Client: What chemical problem does this site pose? The target is an MmcQ/YjbR family DNA-binding protein from Hyphomicrobiales, possibly just one domain, and the binder is a nanobody.

The target sequence is MMAEAFRDIALSFAGTSEQPHFERTAFRVRRIYATVPPDGLSANLCLDPDGQDHFVSLRPDLFSKVPNKWGDRGWTRLALPSADPDVVMSALLHAWRLAAA

The starting nanobody is QVQLQESGGGLVQAGGSLRLSCAGSGRIFSFDQVAWFRQAPGKEREFVSSIRWSDGDTVYRDSVKGRFTIARDNAANAVYLQMNSLKPEDTAVYYCAAIDYRAVALYWGQGTQVTVSS

Folding the sequences together gives this model.
């Protein structure tokens, strides 16, 4: 998946806006729930620990825990180039739902 | 069990128009969002457009903006994709997806073939 397609999907969810966040592009509703670096090859998603375990177990080829204390709290890396749209949409929906609560 | 059914696909000449519809079982009006995706042979499935049921807000991929219009029909409990000025590059299987925000769930249709001849 291209980063442009990821952006289109994120912006389709209710209340989502796009903004810069340091060197990354961020997507937020009540808080930031997804970021994309300038190279567009990955995304970080704000999941909870249960959601992180779910997606990492489901697709360990695509999802990995961010290797720091934010990853311990649920931030999860998604590899974009090989990601299929239904997996991306499902993961973004989970991150958005948590952030919109 | 939720089932979605697309219809309205077919063969059309370049520059022509088609109208796709997405209708579900008697629970489609419980969804928050409906989206259209498409998949051309040998390519990845890509986002085309979406509409939120509650407020009618829409999103389009750039390559279809101004040519495609997504709309809901509350009386028919259906979502439509009006495709104008069709190009051979629009040839794909078109899928609808219904999104339930509360259940955090996606439901996919079976797809409908759109073929645009030069």
């Amino acid at each position: 998946m291209m980063a442009e397609a990821f952006r289109d999907i994120a912006l389709s969810f209710a209340g989502t806006s796009e903004q810069p966040h340091f060197e990354r592009t961020a997507f937020r509703v009540r808080r930031i729930y997804a970021t994309v670096p300038p190279d567009g090859l990955s995304a970080n998603l704000c999941l909870d620990p249960d959601g992180q375990d779910h997606f990492v177990s489901l697709r360990p080829d695509l999802f990995s825990k961010v290797p720091n204390k934010w990853g311990d709290r649920g931030w999860t890396r998604l590899a974009l180039p090989s990601a299929d749209p239904d997996v991306v949409m499902s993961a973004l929906l989970h991150a958005w739902r948590l952030a919109a609560a | 069990q939720v089932q979605l059914q697309e219809s309205g696909g077919g063969l059309v000449q370049a520059g022509g128009s088609l109208r796709l519809s997405c209708a579900g079982s008697g629970r489609i009006f419980s969804f928050d969002q409906v989206a259209w995706f498409r998949q051309a042979p040998g390519k990845e499935r890509e986002f085309v457009s979406s509409i939120r049921w509650s407020d009618g807000d829409t999103v389009y991929r750039d390559s279809v903006k101004g040519r495609f219009t997504i709309a809901r029909d509350n009386a028919a409990n259906a979502v439509y994709l009006q495709m104008n000025s069709l190009k051979p590059e629009d040839t794909a299987v078109y899928y609808c997806a219904a999104i339930d925000y509360r259940a955090v769930a996606l439901y996919w249709g079976q797809g409908t073939q759109v073929t645009v001849s030069s």

Consultant: The binder has to cover hydrophobic helix surfaces, including target Ile9, Met89, Leu93 and Trp96, while accommodating nearby charges and the polar backbone around target Ser12 and Ala14. Nothing here has been made or measured, so all structures and binding effects are predictions. Numbering runs sequentially along each chain, without an antibody scheme.

Client: All mutations are in the binder, and each mutant is compared with the running best, initially the starting design. What does S50F+R102Y+V104S do?

Consultant: Predicted affinity decreases, and no reliable binding arrangement emerges. Val104 in CDR3 lies against target Leu93, His94 and Arg97, so a small, polar serine may sacrifice useful packing. Ser50 and Arg102 only graze the target, but their replacements could also contribute.

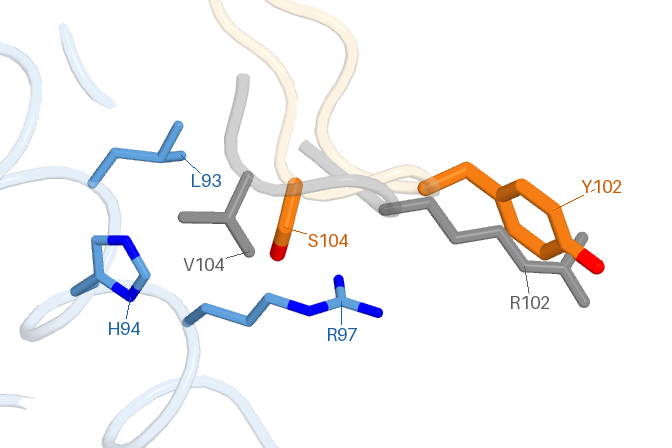
V104S and R102Y near target Leu93, His94 and Arg97, with old side chains gray, new ones orange and target residues blue. Here and below, any dashes link polar atoms that lie close in one sampled model; the text goes by what most predictions agree on, which may be fewer bonds.

Client: And D32N+I99V+L106V?

Consultant: Predicted affinity increases, making this the running best. In CDR3, Val99 keeps target Leu93 but loses Met89, while Val106 keeps Met89 but loses Ser90. Framework Trp108 gains target Pro85, and position 32 in CDR1 has no consistent contact before or after. Shorter side chains might let the binder settle differently, but the contacts don't clearly explain the gain.

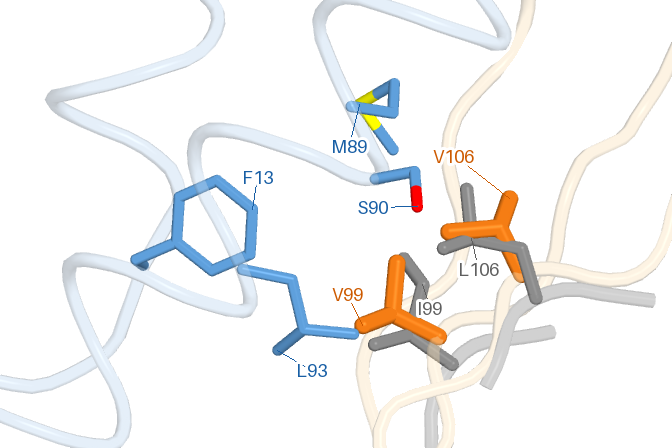
I99V and L106V beside target Met89, Ser90 and Leu93.

Client: With those carried forward, what about R52K+Y101W?

Consultant: Predicted affinity decreases sharply, and the binder's placement becomes uncertain. Arg52 in CDR2 hydrogen-bonds to the backbone of target Ser12 and touches Ala14. Tyr101 in CDR3 contacts target Phe13, Ala14, Leu93 and Trp96 and hydrogen-bonds to the Ala14 backbone. Lysine preserves charge and tryptophan aromaticity, but neither preserves shape.

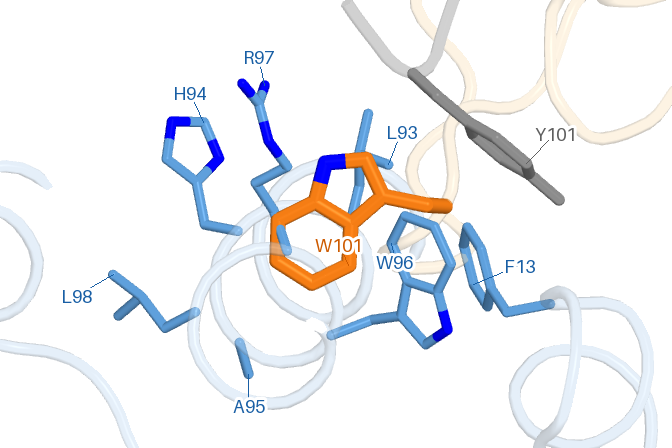
Y101W, overlaid on the earlier pose, near target Phe13, Leu93 and Trp96.

Client: How does V59H+R102E fare?

Consultant: Predicted affinity is essentially unchanged, so the running best stays. In CDR2, Val59 touches target Asp8 and Ser12, whereas His59 hydrogen-bonds to Asp8 and touches Leu11. Glu102 forms a salt bridge with target Arg97 where Arg102 has no stable contact, but Tyr101 loses target Phe13. That loss, or the cost of stripping water from polar groups, may offset the new bonds.

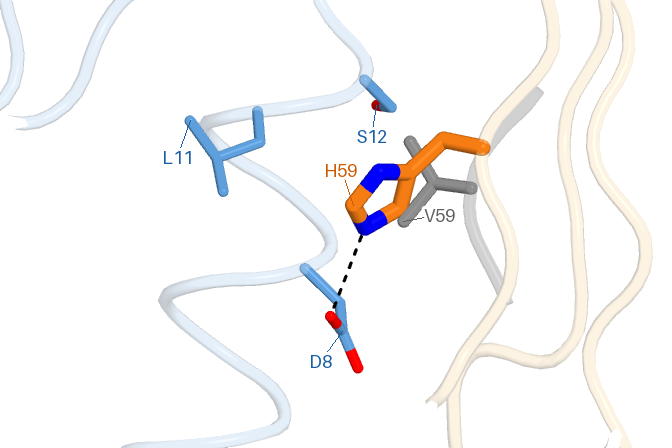
V59H beside target Asp8, Leu11 and Ser12.

Client: What happens with R52Y+R102Y?

Consultant: There is a large decrease in predicted affinity, with no dependable model of the complex. Arg102 has no lasting contact to lose, so I suspect position 52, where a rigid ring may be unable to reproduce arginine's bond to the target backbone.

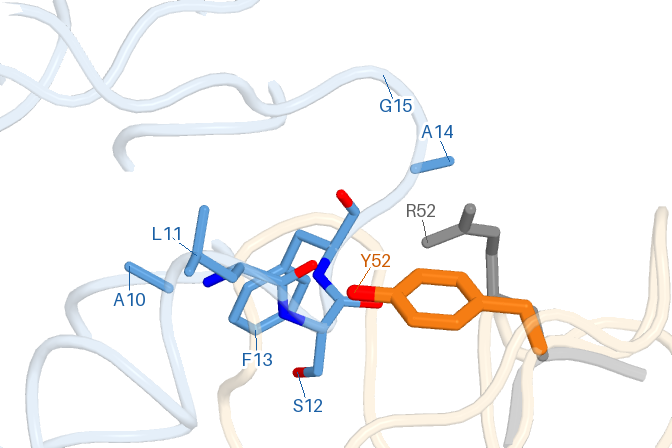
R52Y, overlaid on the earlier pose, near target Ser12, Phe13 and Ala14.

Client: And S50G+Y101R?

Consultant: Predicted affinity decreases steeply, and the binding mode is unresolved. Ser50 in CDR2 only brushes target Ser12. The likelier cause is exchanging Tyr101's ring for a flexible, charged chain beside target Leu93 and Trp96.

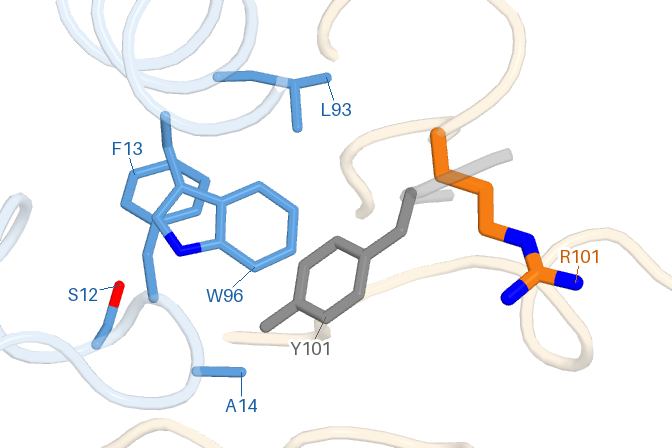
Y101R near target Phe13, Ala14, Leu93 and Trp96.

Client: What about S50A+R52W?

Consultant: This pair greatly decreases predicted affinity and leaves the docking uncertain. Alanine is a small change at a marginal contact, whereas tryptophan replaces Arg52's multiple hydrogen-bond donors with a bulky ring system. That probably suits the target backbone around Ser12 poorly.

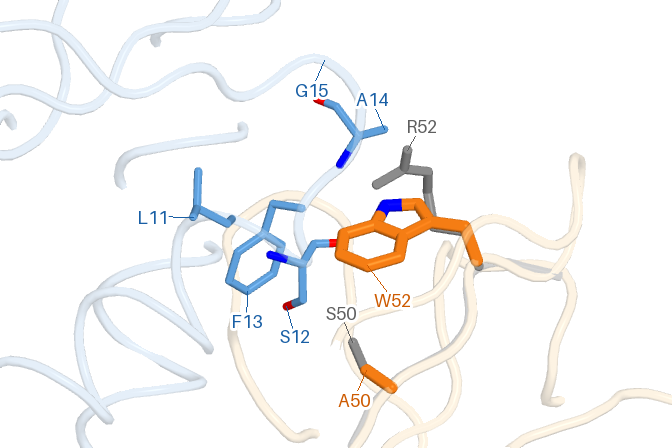
R52W and S50A, overlaid on the earlier pose, near target Ser12 and Ala14.

Client: How about Y101S+R102Q?

Consultant: Predicted affinity decreases markedly, without a trustworthy pose. Serine retains a hydroxyl but cannot span Tyr101's hydrophobic contacts. That seems more important than losing Arg102, which makes no persistent contact.

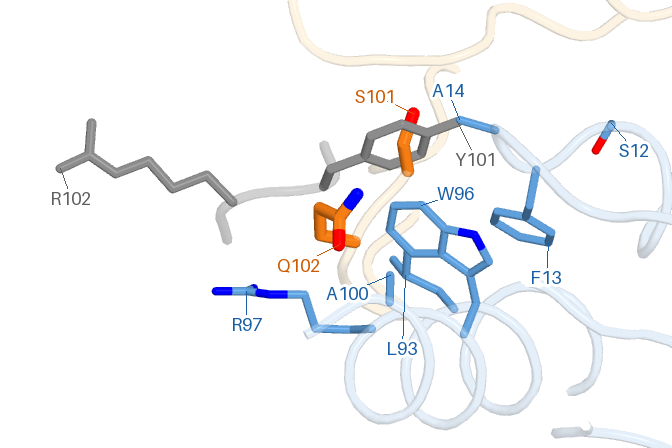
Y101S and R102Q, overlaid on the earlier pose, near target Leu93, Trp96 and Arg97.

Client: What does D100W+V106I do?

Consultant: A large decrease in predicted affinity follows, and no convincing complex forms. Asp100 in CDR3 hardly reaches target Leu93, while Val106 rests against Met89. Both replacements add bulk, which might crowd the helix or reshape CDR3, though the contacts cannot settle this.

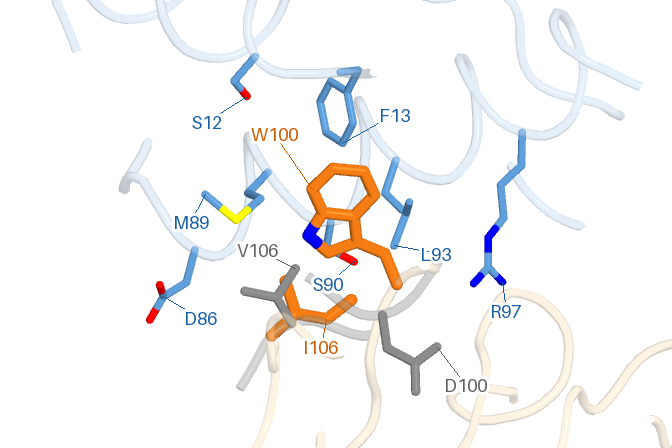
D100W and V106I near target Met89, Ser90 and Leu93.

Client: And V59G+Y101L?

Consultant: Predicted affinity decreases strongly, and the pose is unreliable. Glycine removes the side chain touching target Asp8 and Ser12. Leucine keeps position 101 hydrophobic but lacks tyrosine's flat ring and hydroxyl, so either loss could matter.

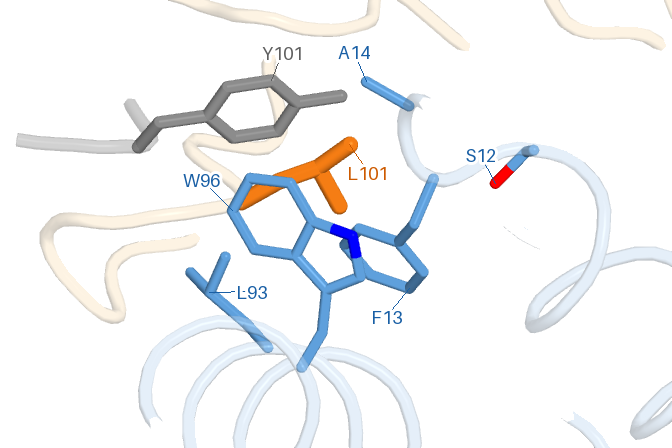
Y101L, overlaid on the earlier pose, near target Phe13, Leu93 and Trp96.

Client: What comes of V59M+Y101S?

Consultant: Predicted affinity again decreases sharply, with no well-defined placement. Methionine could plausibly preserve Val59's packing. Serine at 101 now accompanies a large loss with different partners, strengthening the inference that tyrosine's contacts matter.

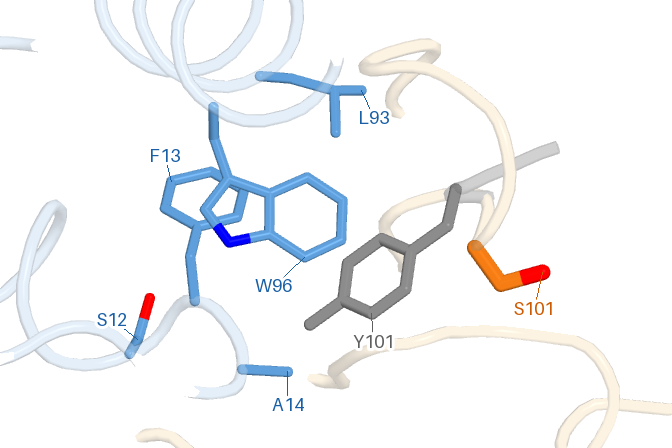
Y101S, overlaid on the earlier pose, near target Ala14, Leu93 and Trp96.

Client: How does V59T+Y101W+V106A compare?

Consultant: The decrease in predicted affinity is large, and the complex is poorly defined. Threonine roughly matches Val59's shape, while alanine trims the contact with target Met89. Tryptophan may fit Tyr101's space badly, since it also fares poorly here with Arg52 intact.

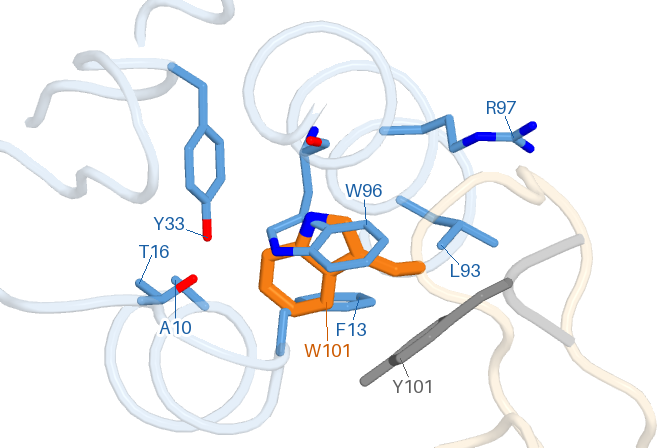
Y101W, overlaid on the earlier pose, near target Phe13, Leu93 and Trp96.

Client: What about Y101E+V104Y?

Consultant: Predicted affinity decreases greatly, and no credible pose remains. Glutamate would bring a charge to Tyr101's hydrophobic surroundings, and tyrosine may be too broad for Val104's place against target Leu93, His94 and Arg97.

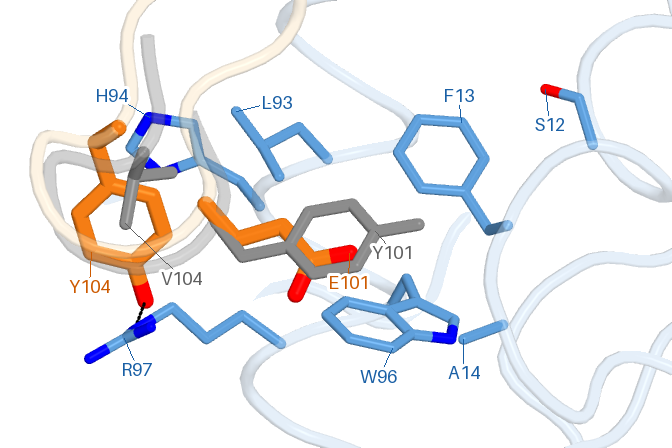
Y101E and V104Y near target Leu93, His94, Trp96 and Arg97.

Client: And S50V+D100N+Y101D?

Consultant: Predicted affinity decreases, and the binder adopts a different pose. Val50 now touches target Trp96, whereas Ser50 skims Ser12. Neither Asn100 nor Asp101 holds a contact, so the new arrangement apparently fails to compensate for losing Tyr101's interactions.

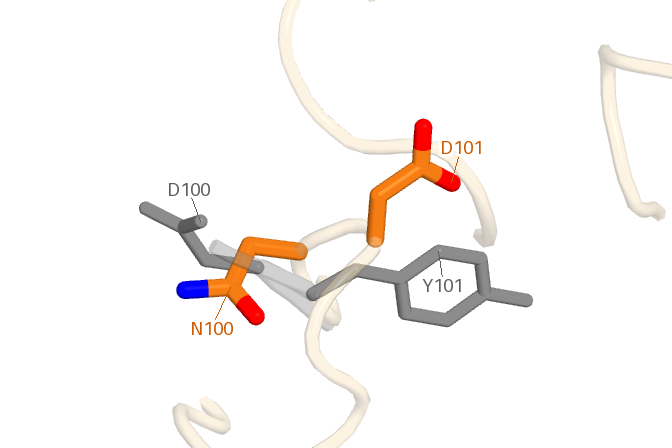
Y101D and D100N, with the old binder overlaid on the new pose and no target residue close enough to draw.

Client: What does Y101F+V104W give?

Consultant: It gives a large decrease in predicted affinity and an uncertain binding mode. Phenylalanine keeps the ring but lacks the hydroxyl that may supply Tyr101's bond to target Ala14. Tryptophan could also crowd the helix at target His94 and Arg97.

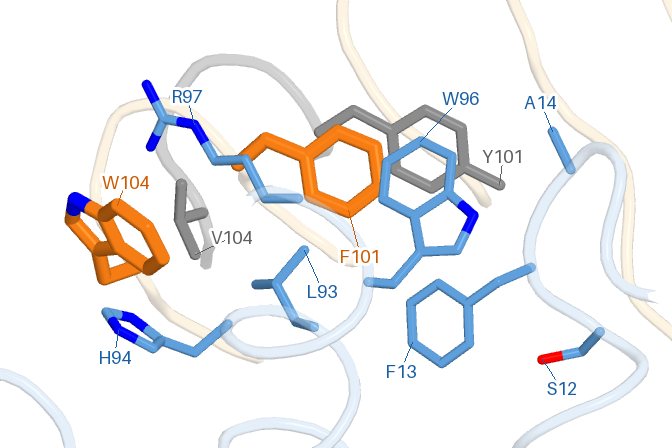
Y101F and V104W near target Ala14, Leu93, His94 and Arg97.

Client: And Y101F+A105P?

Consultant: Predicted affinity decreases steeply here too, without a reliable pose. The missing hydroxyl is a shared suspect. However, Ala105 only grazes target Leu93 and proline could distort CDR3, so the hydroxyl's role remains unproven.

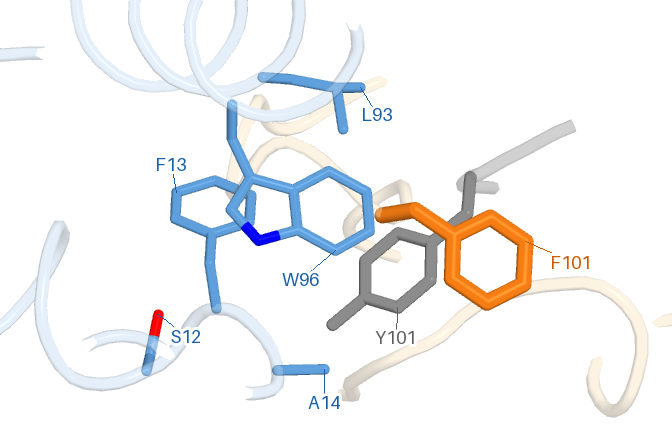
Y101F, overlaid on the earlier pose, near target Phe13, Ala14 and Trp96.

Client: What happens with Q33F+V99I?

Consultant: Predicted affinity decreases sharply, and the placement is unresolved. Gln33 in CDR1 touches target Ser12 and Phe13 and hydrogen-bonds to Ser12, which phenylalanine's side chain cannot do. Isoleucine restores the starting residue beside target Leu93. The contacts don't reveal why the combination costs so much.

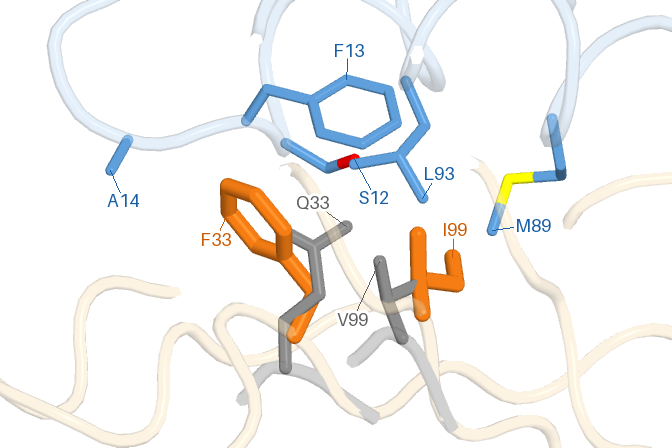
Q33F and V99I, overlaid on the earlier pose, near target Ser12, Phe13 and Leu93.

Client: How about F29S+Q33L?

Consultant: Predicted affinity increases, and this becomes the running best. Leu33 stays against target Ser12 but gives up glutamine's hydrogen bond and Phe13 contact. Binder Ser50 now hydrogen-bonds to Ser12, perhaps compensating, so Gln33's bond appears dispensable. Position 29 in CDR1 has no regular contact either way, though an indirect effect is possible.

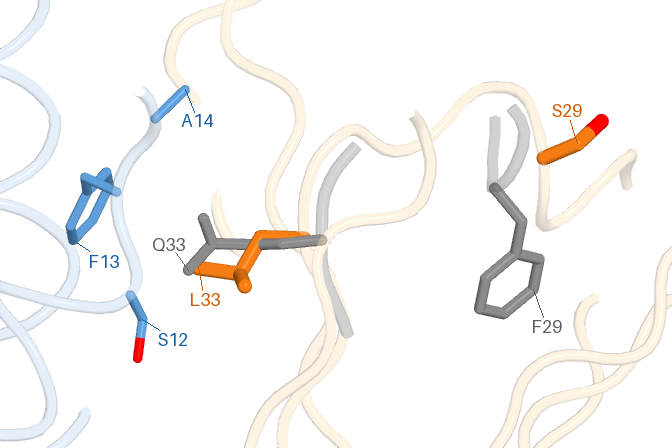
Q33L and F29S near target Ser12, Phe13 and Ala14.

Client: Building on that, what about L33W+V104M?

Consultant: Predicted affinity increases again, giving a new running best. Trp33 extends beyond target Ser12 to Ile9, Phe13 and Met89, plausibly filling hydrophobic space between the helices. Met104 retains valine's contacts with target Leu93, His94 and Arg97. Binder Asn32 gains a hydrogen bond to the backbone of target Ala14, and Arg52 trades its Ser12 backbone bond for bonds to the Phe13 and Thr16 backbones. Binder Arg45 loses target Pro85, and Tyr101 loses Phe13. Neither mutation can be credited alone.

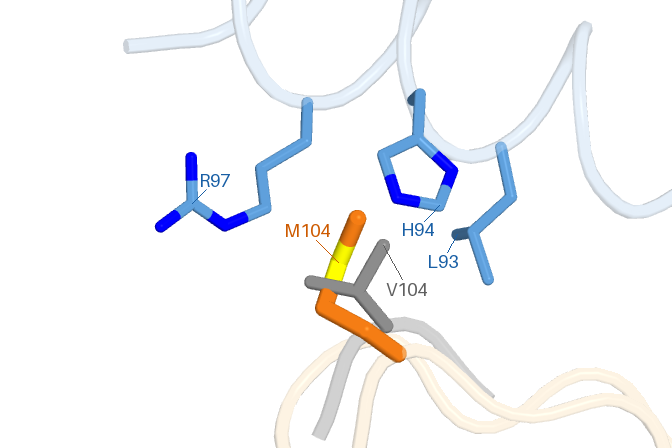
V104M beside target Leu93, His94 and Arg97.

Client: Which design is best overall?

Consultant: That last mutant, which carries F29S+D32N+Q33W+I99V+V104M+L106V relative to the start. Its predicted affinity is far higher, and its interface is modelled with confidence.

Its sequence is QVQLQESGGGLVQAGGSLRLSCAGSGRISSFNWVAWFRQAPGKEREFVSSIRWSDGDTVYRDSVKGRFTIARDNAANAVYLQMNSLKPEDTAVYYCAAVDYRAMAVYWGQGTQVTVSS

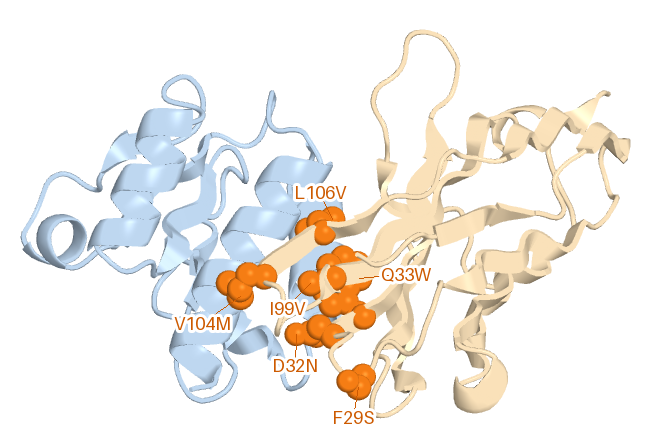
The final complex, with the target pale blue, the binder pale orange and side chains differing from the start as orange spheres.

Client: So what does this target want from a binder?

Consultant: The predictions favor a hydrophobic center with hydrogen bonds around it. Binder Trp33 and framework Phe37 cover target Ile9 and Met89, flanked by framework Phe47 at Ile9 and Trp108 at Asp86 and Met89. Compact valines at 99 and 106 and a flexible methionine at 104 follow the helix bearing target Met89 and Leu93. On the polar side, binder Arg52 and Asn32 bond to the target backbone, and Ser50 to target Ser12.

They also favor keeping Arg52 and Tyr101, although the latter's final contact is with target Trp96 alone. Every mutant replacing either has lower predicted affinity, but always includes other mutations. Aromatic rings or serine at 104, and added bulk at 100 and 106 together, look best avoided, while extra polar bonds from 59 and 102 bring no predicted gain.